# A minibinder against cobalamin adenosyltransferase

The starting design is a 63-residue minibinder that lays two helices and a strand against the C-terminal end of a bacterial cobalamin adenosyltransferase. All structures and binding outcomes here are computer predictions, not measurements.

Target: MLYQKYALTQSLALKILEAVTNKAKEFGIKINAAIVDEGANLKAFIRMDEAALLSSDIAQNKAYTAAAFGKPTHEWYPMIKDEPALLTGIVHTDKLVVFGGGIPLIYNSIIVGGIGVSGGSAIEDVQCAEAGAKVFEQYAYLNL

Starting design: QTFKERYDELLEASKDRVLKTVAALQQAGNTVDKYFDDDGNVVLVITDPDGNESRQTLKVEPQ

Predicted starting complex, target first:
Amino acid sequence: MLYQKYALTQSLALKILEAVTNKAKEFGIKINAAIVDEGANLKAFIRMDEAALLSSDIAQNKAYTAAAFGKPTHEWYPMIKDEPALLTGIVHTDKLVVFGGGIPLIYNSIIVGGIGVSGGSAIEDVQCAEAGAKVFEQYAYLNL
Amino acid sequence: QTFKERYDELLEASKDRVLKTVAALQQAGNTVDKYFDDDGNVVLVITDPDGNESRQTLKVEPQ
């Protein structure tokens, strides 16, 4: 038997990145932002001029983690903080990010992809990612 | 004017209310169609899983 998935379009991925970078400009920060698809494969990426190069891989890993786990990356720490073996061991998992800035793209309980933002404070990265997620939801639920 | 064009002219709070209402209805298994009425409010035409149709009007404000 087979089941169907939603494929994030190029057009929507670019609209999401536009919203993310516009929010970063409002904060006066320079960020990297990544969008992954339903398989957690890179779909779109932007590095703002003067953004830190290290944040490139971090943004991609945040997007990967969010899509692959189906939860915001900042939800990891509360979940693992009281499990010492897990807390110290899970950080060796490839691509896993357990701090804020990654948000899954979900439509009707189905994971469509993920957003990752890196380059500001943890709160700023989350808020930039949230701006992108709102655009995704507007197009997905309102058929804009 | 398209629905998108009129939607984009709404105050952010009105945009958020329309989005959250439609998303919740769809997550509950409904089909939701939408349009602006003559008073500039958003009308949702809701079809439940049994095929029963109802309407909900959301008061909205432009920017």

The binder's first helix gathers F3, K4 and Y7 around target L144. Binder Y7, L19, V22 and K34 surround target L142. The second helix forms salt bridges from E12 and D16 to target K134, while its A23, Q26 and Q27 meet target Y141. Each mutant is compared with the parent sequence, the best design up to that point.

## Q26S and T47V

Together, Q26S and T47V are predicted to be very helpful. The shorter serine stays against target Y141 but hydrogen-bonds to target N108 instead of Y107, and binder Q27 now also rests on Y141. Position 47, in the second strand, has no lasting target contact either way. Neither change is isolated, and both enter the parent sequence.

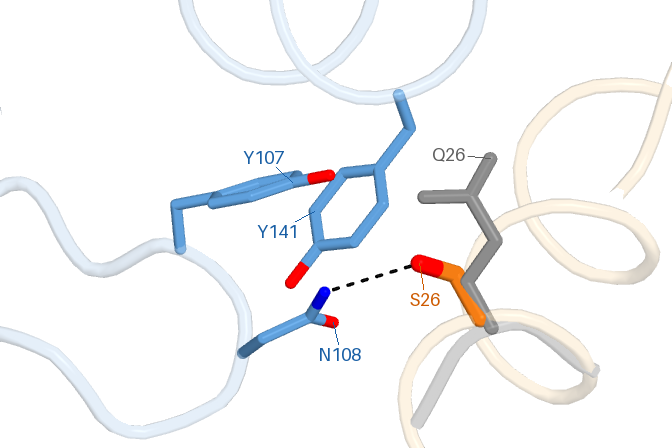
Q26S near target Y107, N108 and Y141, with the old side chain gray, the new one orange and target residues blue. In every panel, a dashed line is a polar contact in that particular model; a bond that most other predictions lack is treated as absent in the text.

## A23D and Q27S

The pair A23D and Q27S is predicted to be very harmful, leaving no reliable binding arrangement. Both parent residues lie against target Y141. Aspartate may be too polar beside that ring, and serine too short to keep glutamine's hydrogen bond to it.

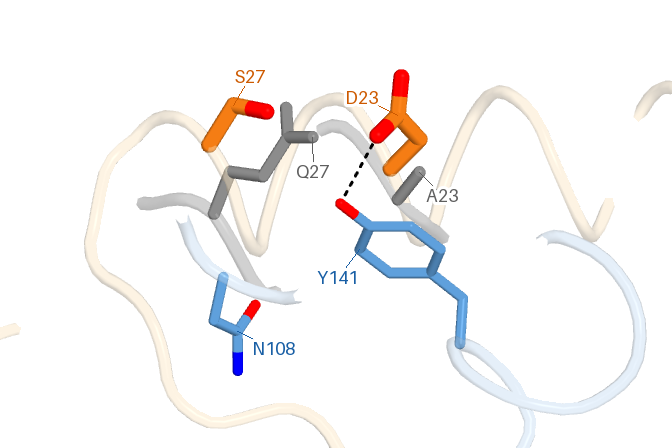
Q27S and A23D with target N108 and Y141.

## Y7M, V18L, L19I and A23M

Combining Y7M, V18L, L19I and A23M is predicted to be harmful. I19 gains contact with target Y141 and M23 with target E137, but position 7 trades target L144 for Q138. Binder E12 loses its salt bridge and Q27 its hold on target Y141, losses that may outweigh the gains.

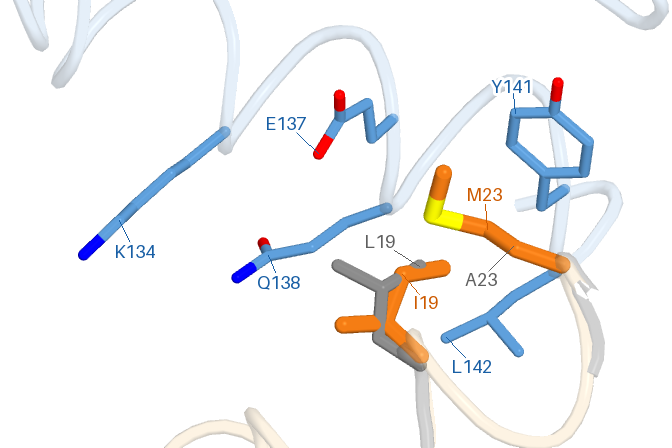
L19I and A23M among target K134, E137, Q138, Y141 and L142.

## R6Q

R6Q is predicted to be helpful and is carried forward. Neither residue at this first-helix position steadily touches the target, but neighbouring Y7 gains a hydrogen bond to target Q138, suggesting an indirect benefit.

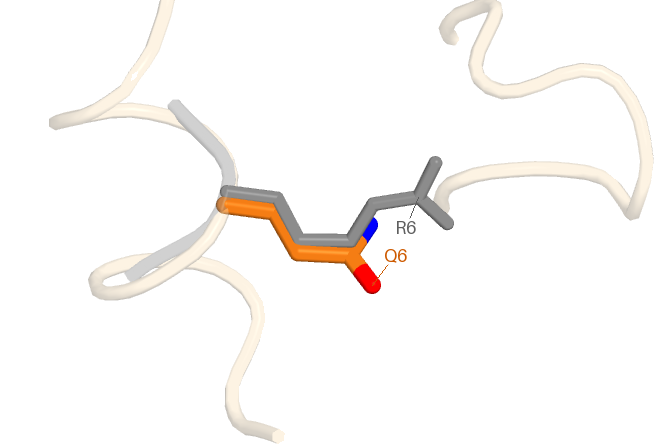
R6Q, with no target residue near enough to draw.

## F3N and K4R

A mutant with F3N and K4R is predicted to be strongly harmful, and its placement is uncertain. Both parent side chains cover target L144, with K4 also reaching target Y139. Polar asparagine is plausibly a poor partner for leucine, though arginine may contribute to the loss.

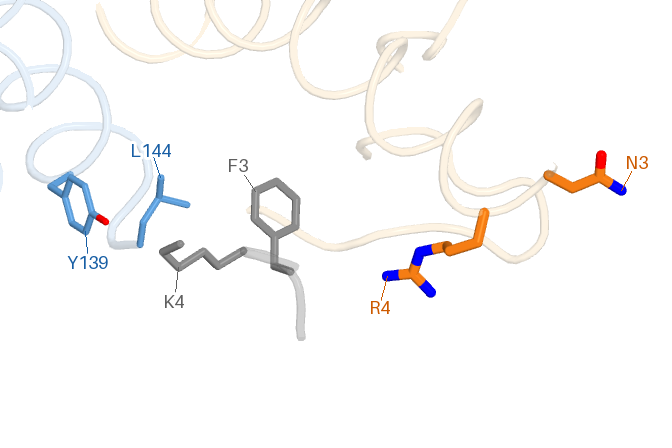
K4R and F3N overlaid on the parent's pose, with target Y139 and L144.

## Y7M, L19A, A23P and S26D

Y7M, L19A, A23P and S26D are predicted to be very harmful as a set, and no dependable complex emerges. Alanine removes most of a side chain that meets target E137, Q138 and L142. Methionine cannot reproduce tyrosine's hydrogen bond, and proline may distort the second helix.

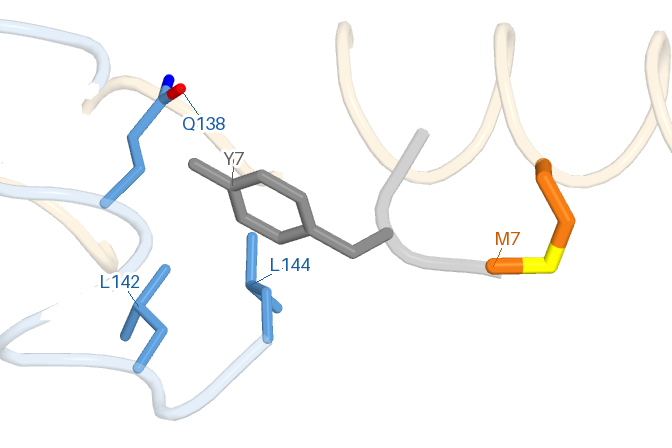
Y7M overlaid on the parent's pose, with target Q138, L142 and L144.

## Y7L, D16A, L19I and S26D

Making Y7L, D16A, L19I and S26D together is predicted to be severely harmful. The mutant cannot be placed with confidence. Possible causes include losing the hydroxyl that bonds to target Q138 and one of the carboxylates paired with target K134.

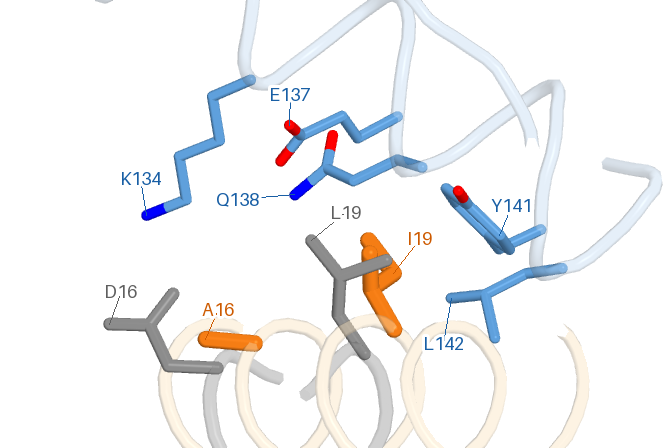
L19I and D16A on the parent's pose, near target K134, E137, Q138 and L142.

## F3L, Y7L, V18T and S26V

The combination of F3L, Y7L, V18T and S26V is predicted to be very harmful, with no trustworthy docking. It removes two aromatic rings from target L144, puts a polar group near target L142 and deletes the hydroxyl serving target N108. Their separate effects are unknown.

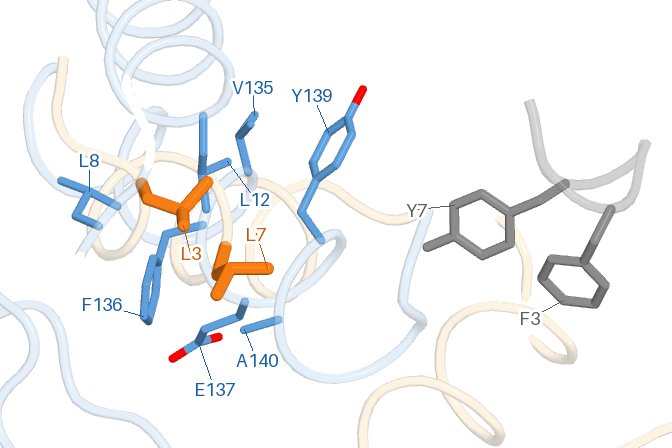
Y7L and F3L on the parent's pose, with target L8, L12, V135, F136, E137, Y139 and A140.

## L19A, A23V, Q27P and K34P

Introducing L19A, A23V, Q27P and K34P is predicted to be highly harmful and leaves the binding geometry unresolved. In the parent sequence, L19 and K34 flank target L142, and K34 hydrogen-bonds to its backbone. The changes probably strip away this enclosure, while the prolines may strain helix and strand.

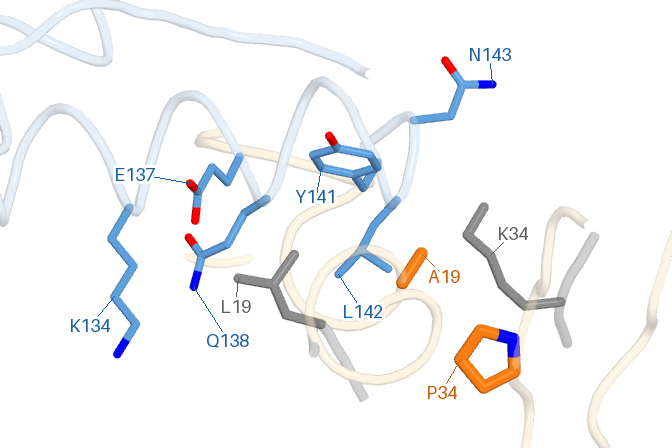
L19A and K34P on the parent's pose, near target E137, Q138, L142 and N143.

## Q27R

Q27R is predicted to be harmless but brings no clear gain, so it is not adopted. Arginine preserves the hydrogen bonds to target N108 and Y141 and adds a salt bridge to target E137. Binder V22 loses contact with Y141, perhaps offsetting that addition.

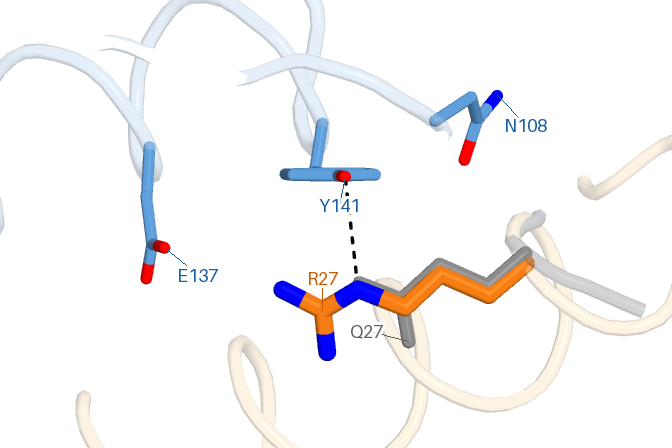
Q27R with target N108, E137 and Y141.

## D8F

The single change D8F is predicted to be very harmful, yielding no credible placement. D8, in the first helix, has no persistent target partner, so the contacts do not explain this result.

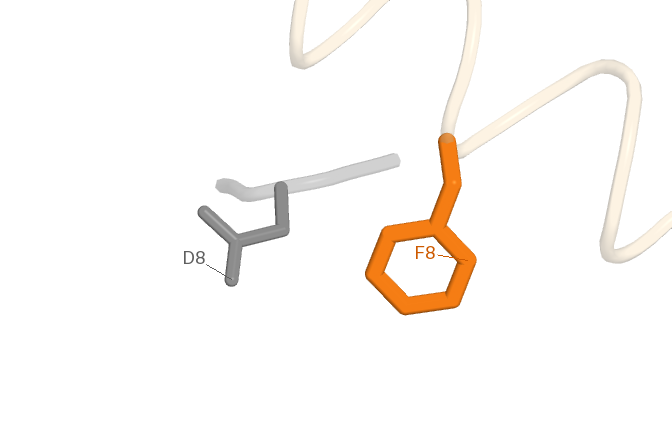
D8F on the parent's pose, with no target residue near enough to draw.

## K4N and S26V

Pairing K4N with S26V is predicted to be strongly harmful. N4 still touches target L144 but no longer Y139. V26 lies against target Y107 and Y141 but lacks the hydroxyl to bond to N108. Binder Y7 also loses its hydrogen bond, and Q27 its packing against Y141. One new nonpolar contact apparently cannot repay these losses.

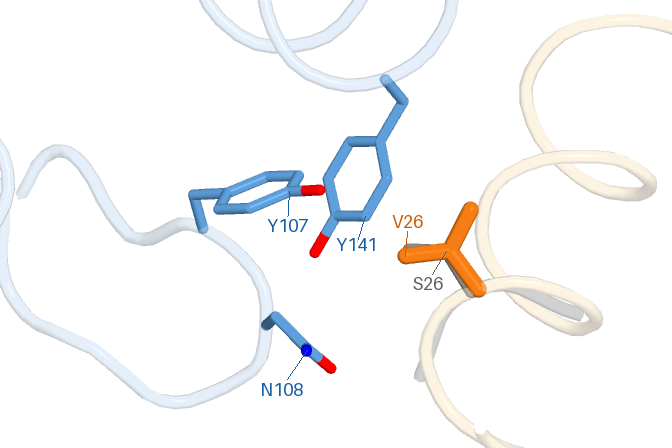
S26V beside target Y107, N108 and Y141.

## K15Q

K15Q in the binder's second helix is predicted to be harmless, and the parent sequence stays unchanged. Lysine has no stable target contact, and glutamine only grazes target Q138. Binder V18 loses contact with target L142 at little apparent cost.

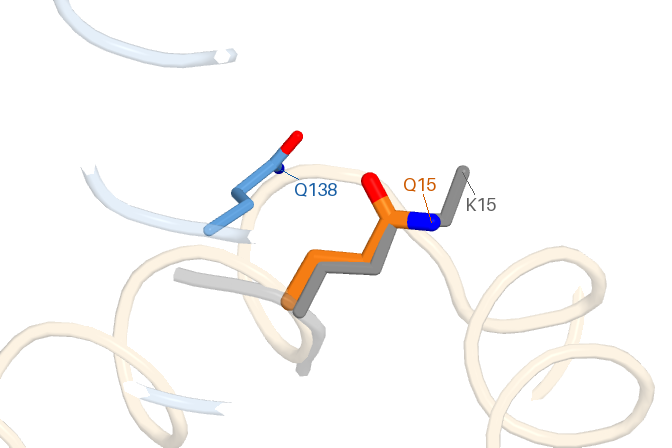
Binder K15Q near target Q138.

## V18I and V22A

Jointly, V18I and V22A are predicted to be very harmful, and the complex becomes uncertain. Both valines touch target L142, and V22 also meets target Y141. Alanine may leave a gap there that isoleucine, a helical turn away, cannot fill.

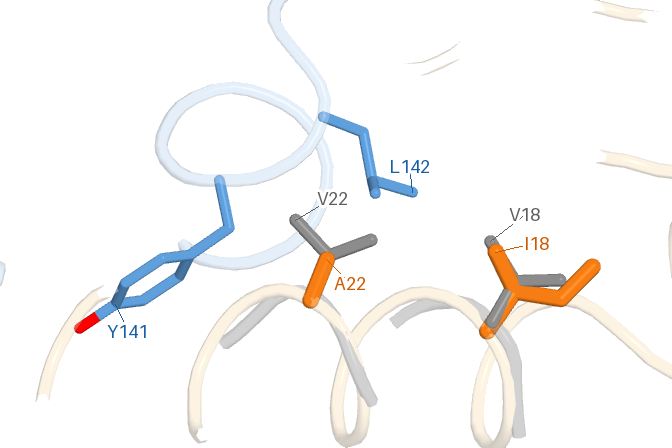
V22A and V18I on the parent's pose, with target Y141 and L142.

## F3M and L19M

F3M with L19M is predicted to be severely harmful, giving no convincing bound arrangement. F3 normally contacts target L144, and L19 lies along target E137, Q138 and L142. Flexible methionine is also nonpolar, so shape probably matters at one or both sites.

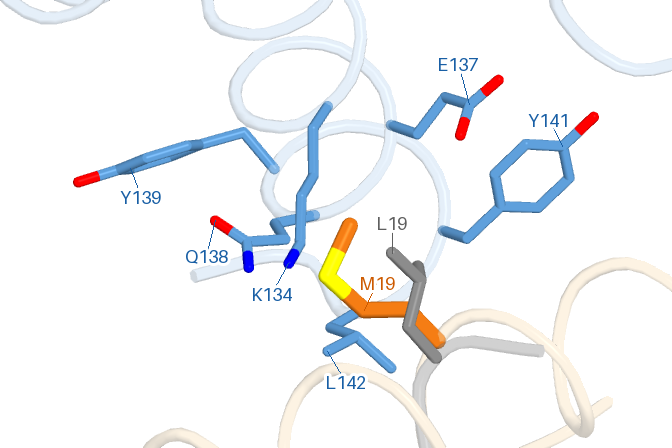
L19M on the parent's pose, near target E137, Q138, Y141 and L142.

## D8F, L11T, K15Q and Q27R

Taken together, D8F, L11T, K15Q and Q27R are predicted to be helpful, and all are kept. F8 settles against target Y139 and L144, suitable partners for an aromatic ring, and R27 pairs with target E137. Q15 brushes target Q138, while loop position 11 still has no steady target contact. The gain comes although binder K4 approaches the like-charged target K15, and binder V18 and V22 lose target L142 and Y141 respectively.

Alone, D8F is predicted to be very harmful, and K15Q and Q27R neutral. The ring's value therefore seems to depend on its companions, but L11T is never tested separately and no single change can take the credit.

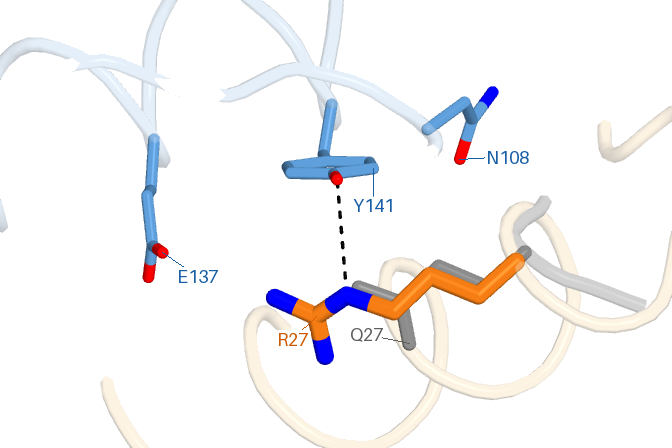
Q27R in the combined mutant, with target N108, E137 and Y141.

## The resulting design

This last mutant is the best overall and is predicted to bind far better than the start. It carries R6Q, D8F, L11T, K15Q, Q26S, Q27R and T47V.

Final design: QTFKEQYFELTEASQDRVLKTVAALSRAGNTVDKYFDDDGNVVLVIVDPDGNESRQTLKVEPQ

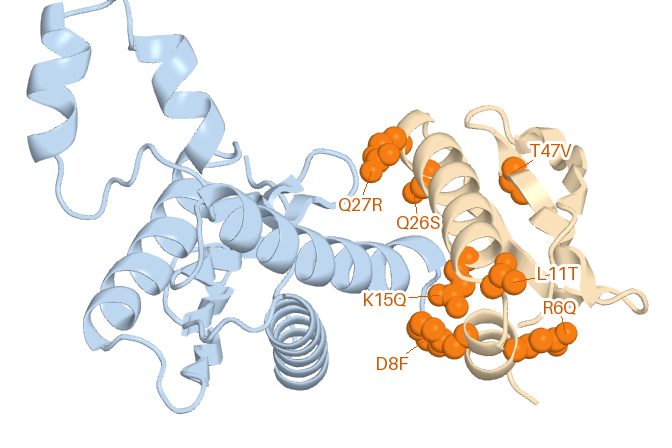
The final complex, with the target pale blue, the binder pale orange and side chains that differ from the start as orange spheres.

## What the target wants

The predictions favor a close nonpolar fit around the target's last residues. Binder F3 and Y7 and the long side chain of K4 cover target L144, joined by F8 only in the final combination. Binder L19, V22 and K34 enclose target L142, and small A23 sits against target Y141.

Around that core, they favor specific polar partners: acids at binder positions 12 and 16 for target K134, the Y7 hydroxyl for target Q138, and serine at 26 for target N108. Position 27 suits glutamine or arginine, both long enough to bond to target Y141.

They disfavor mutants that shrink the core side chains, replace the first helix's aromatic rings, introduce interface prolines or give up S26. These warnings come from combined changes, so the pattern is firmer than the verdict on any one residue.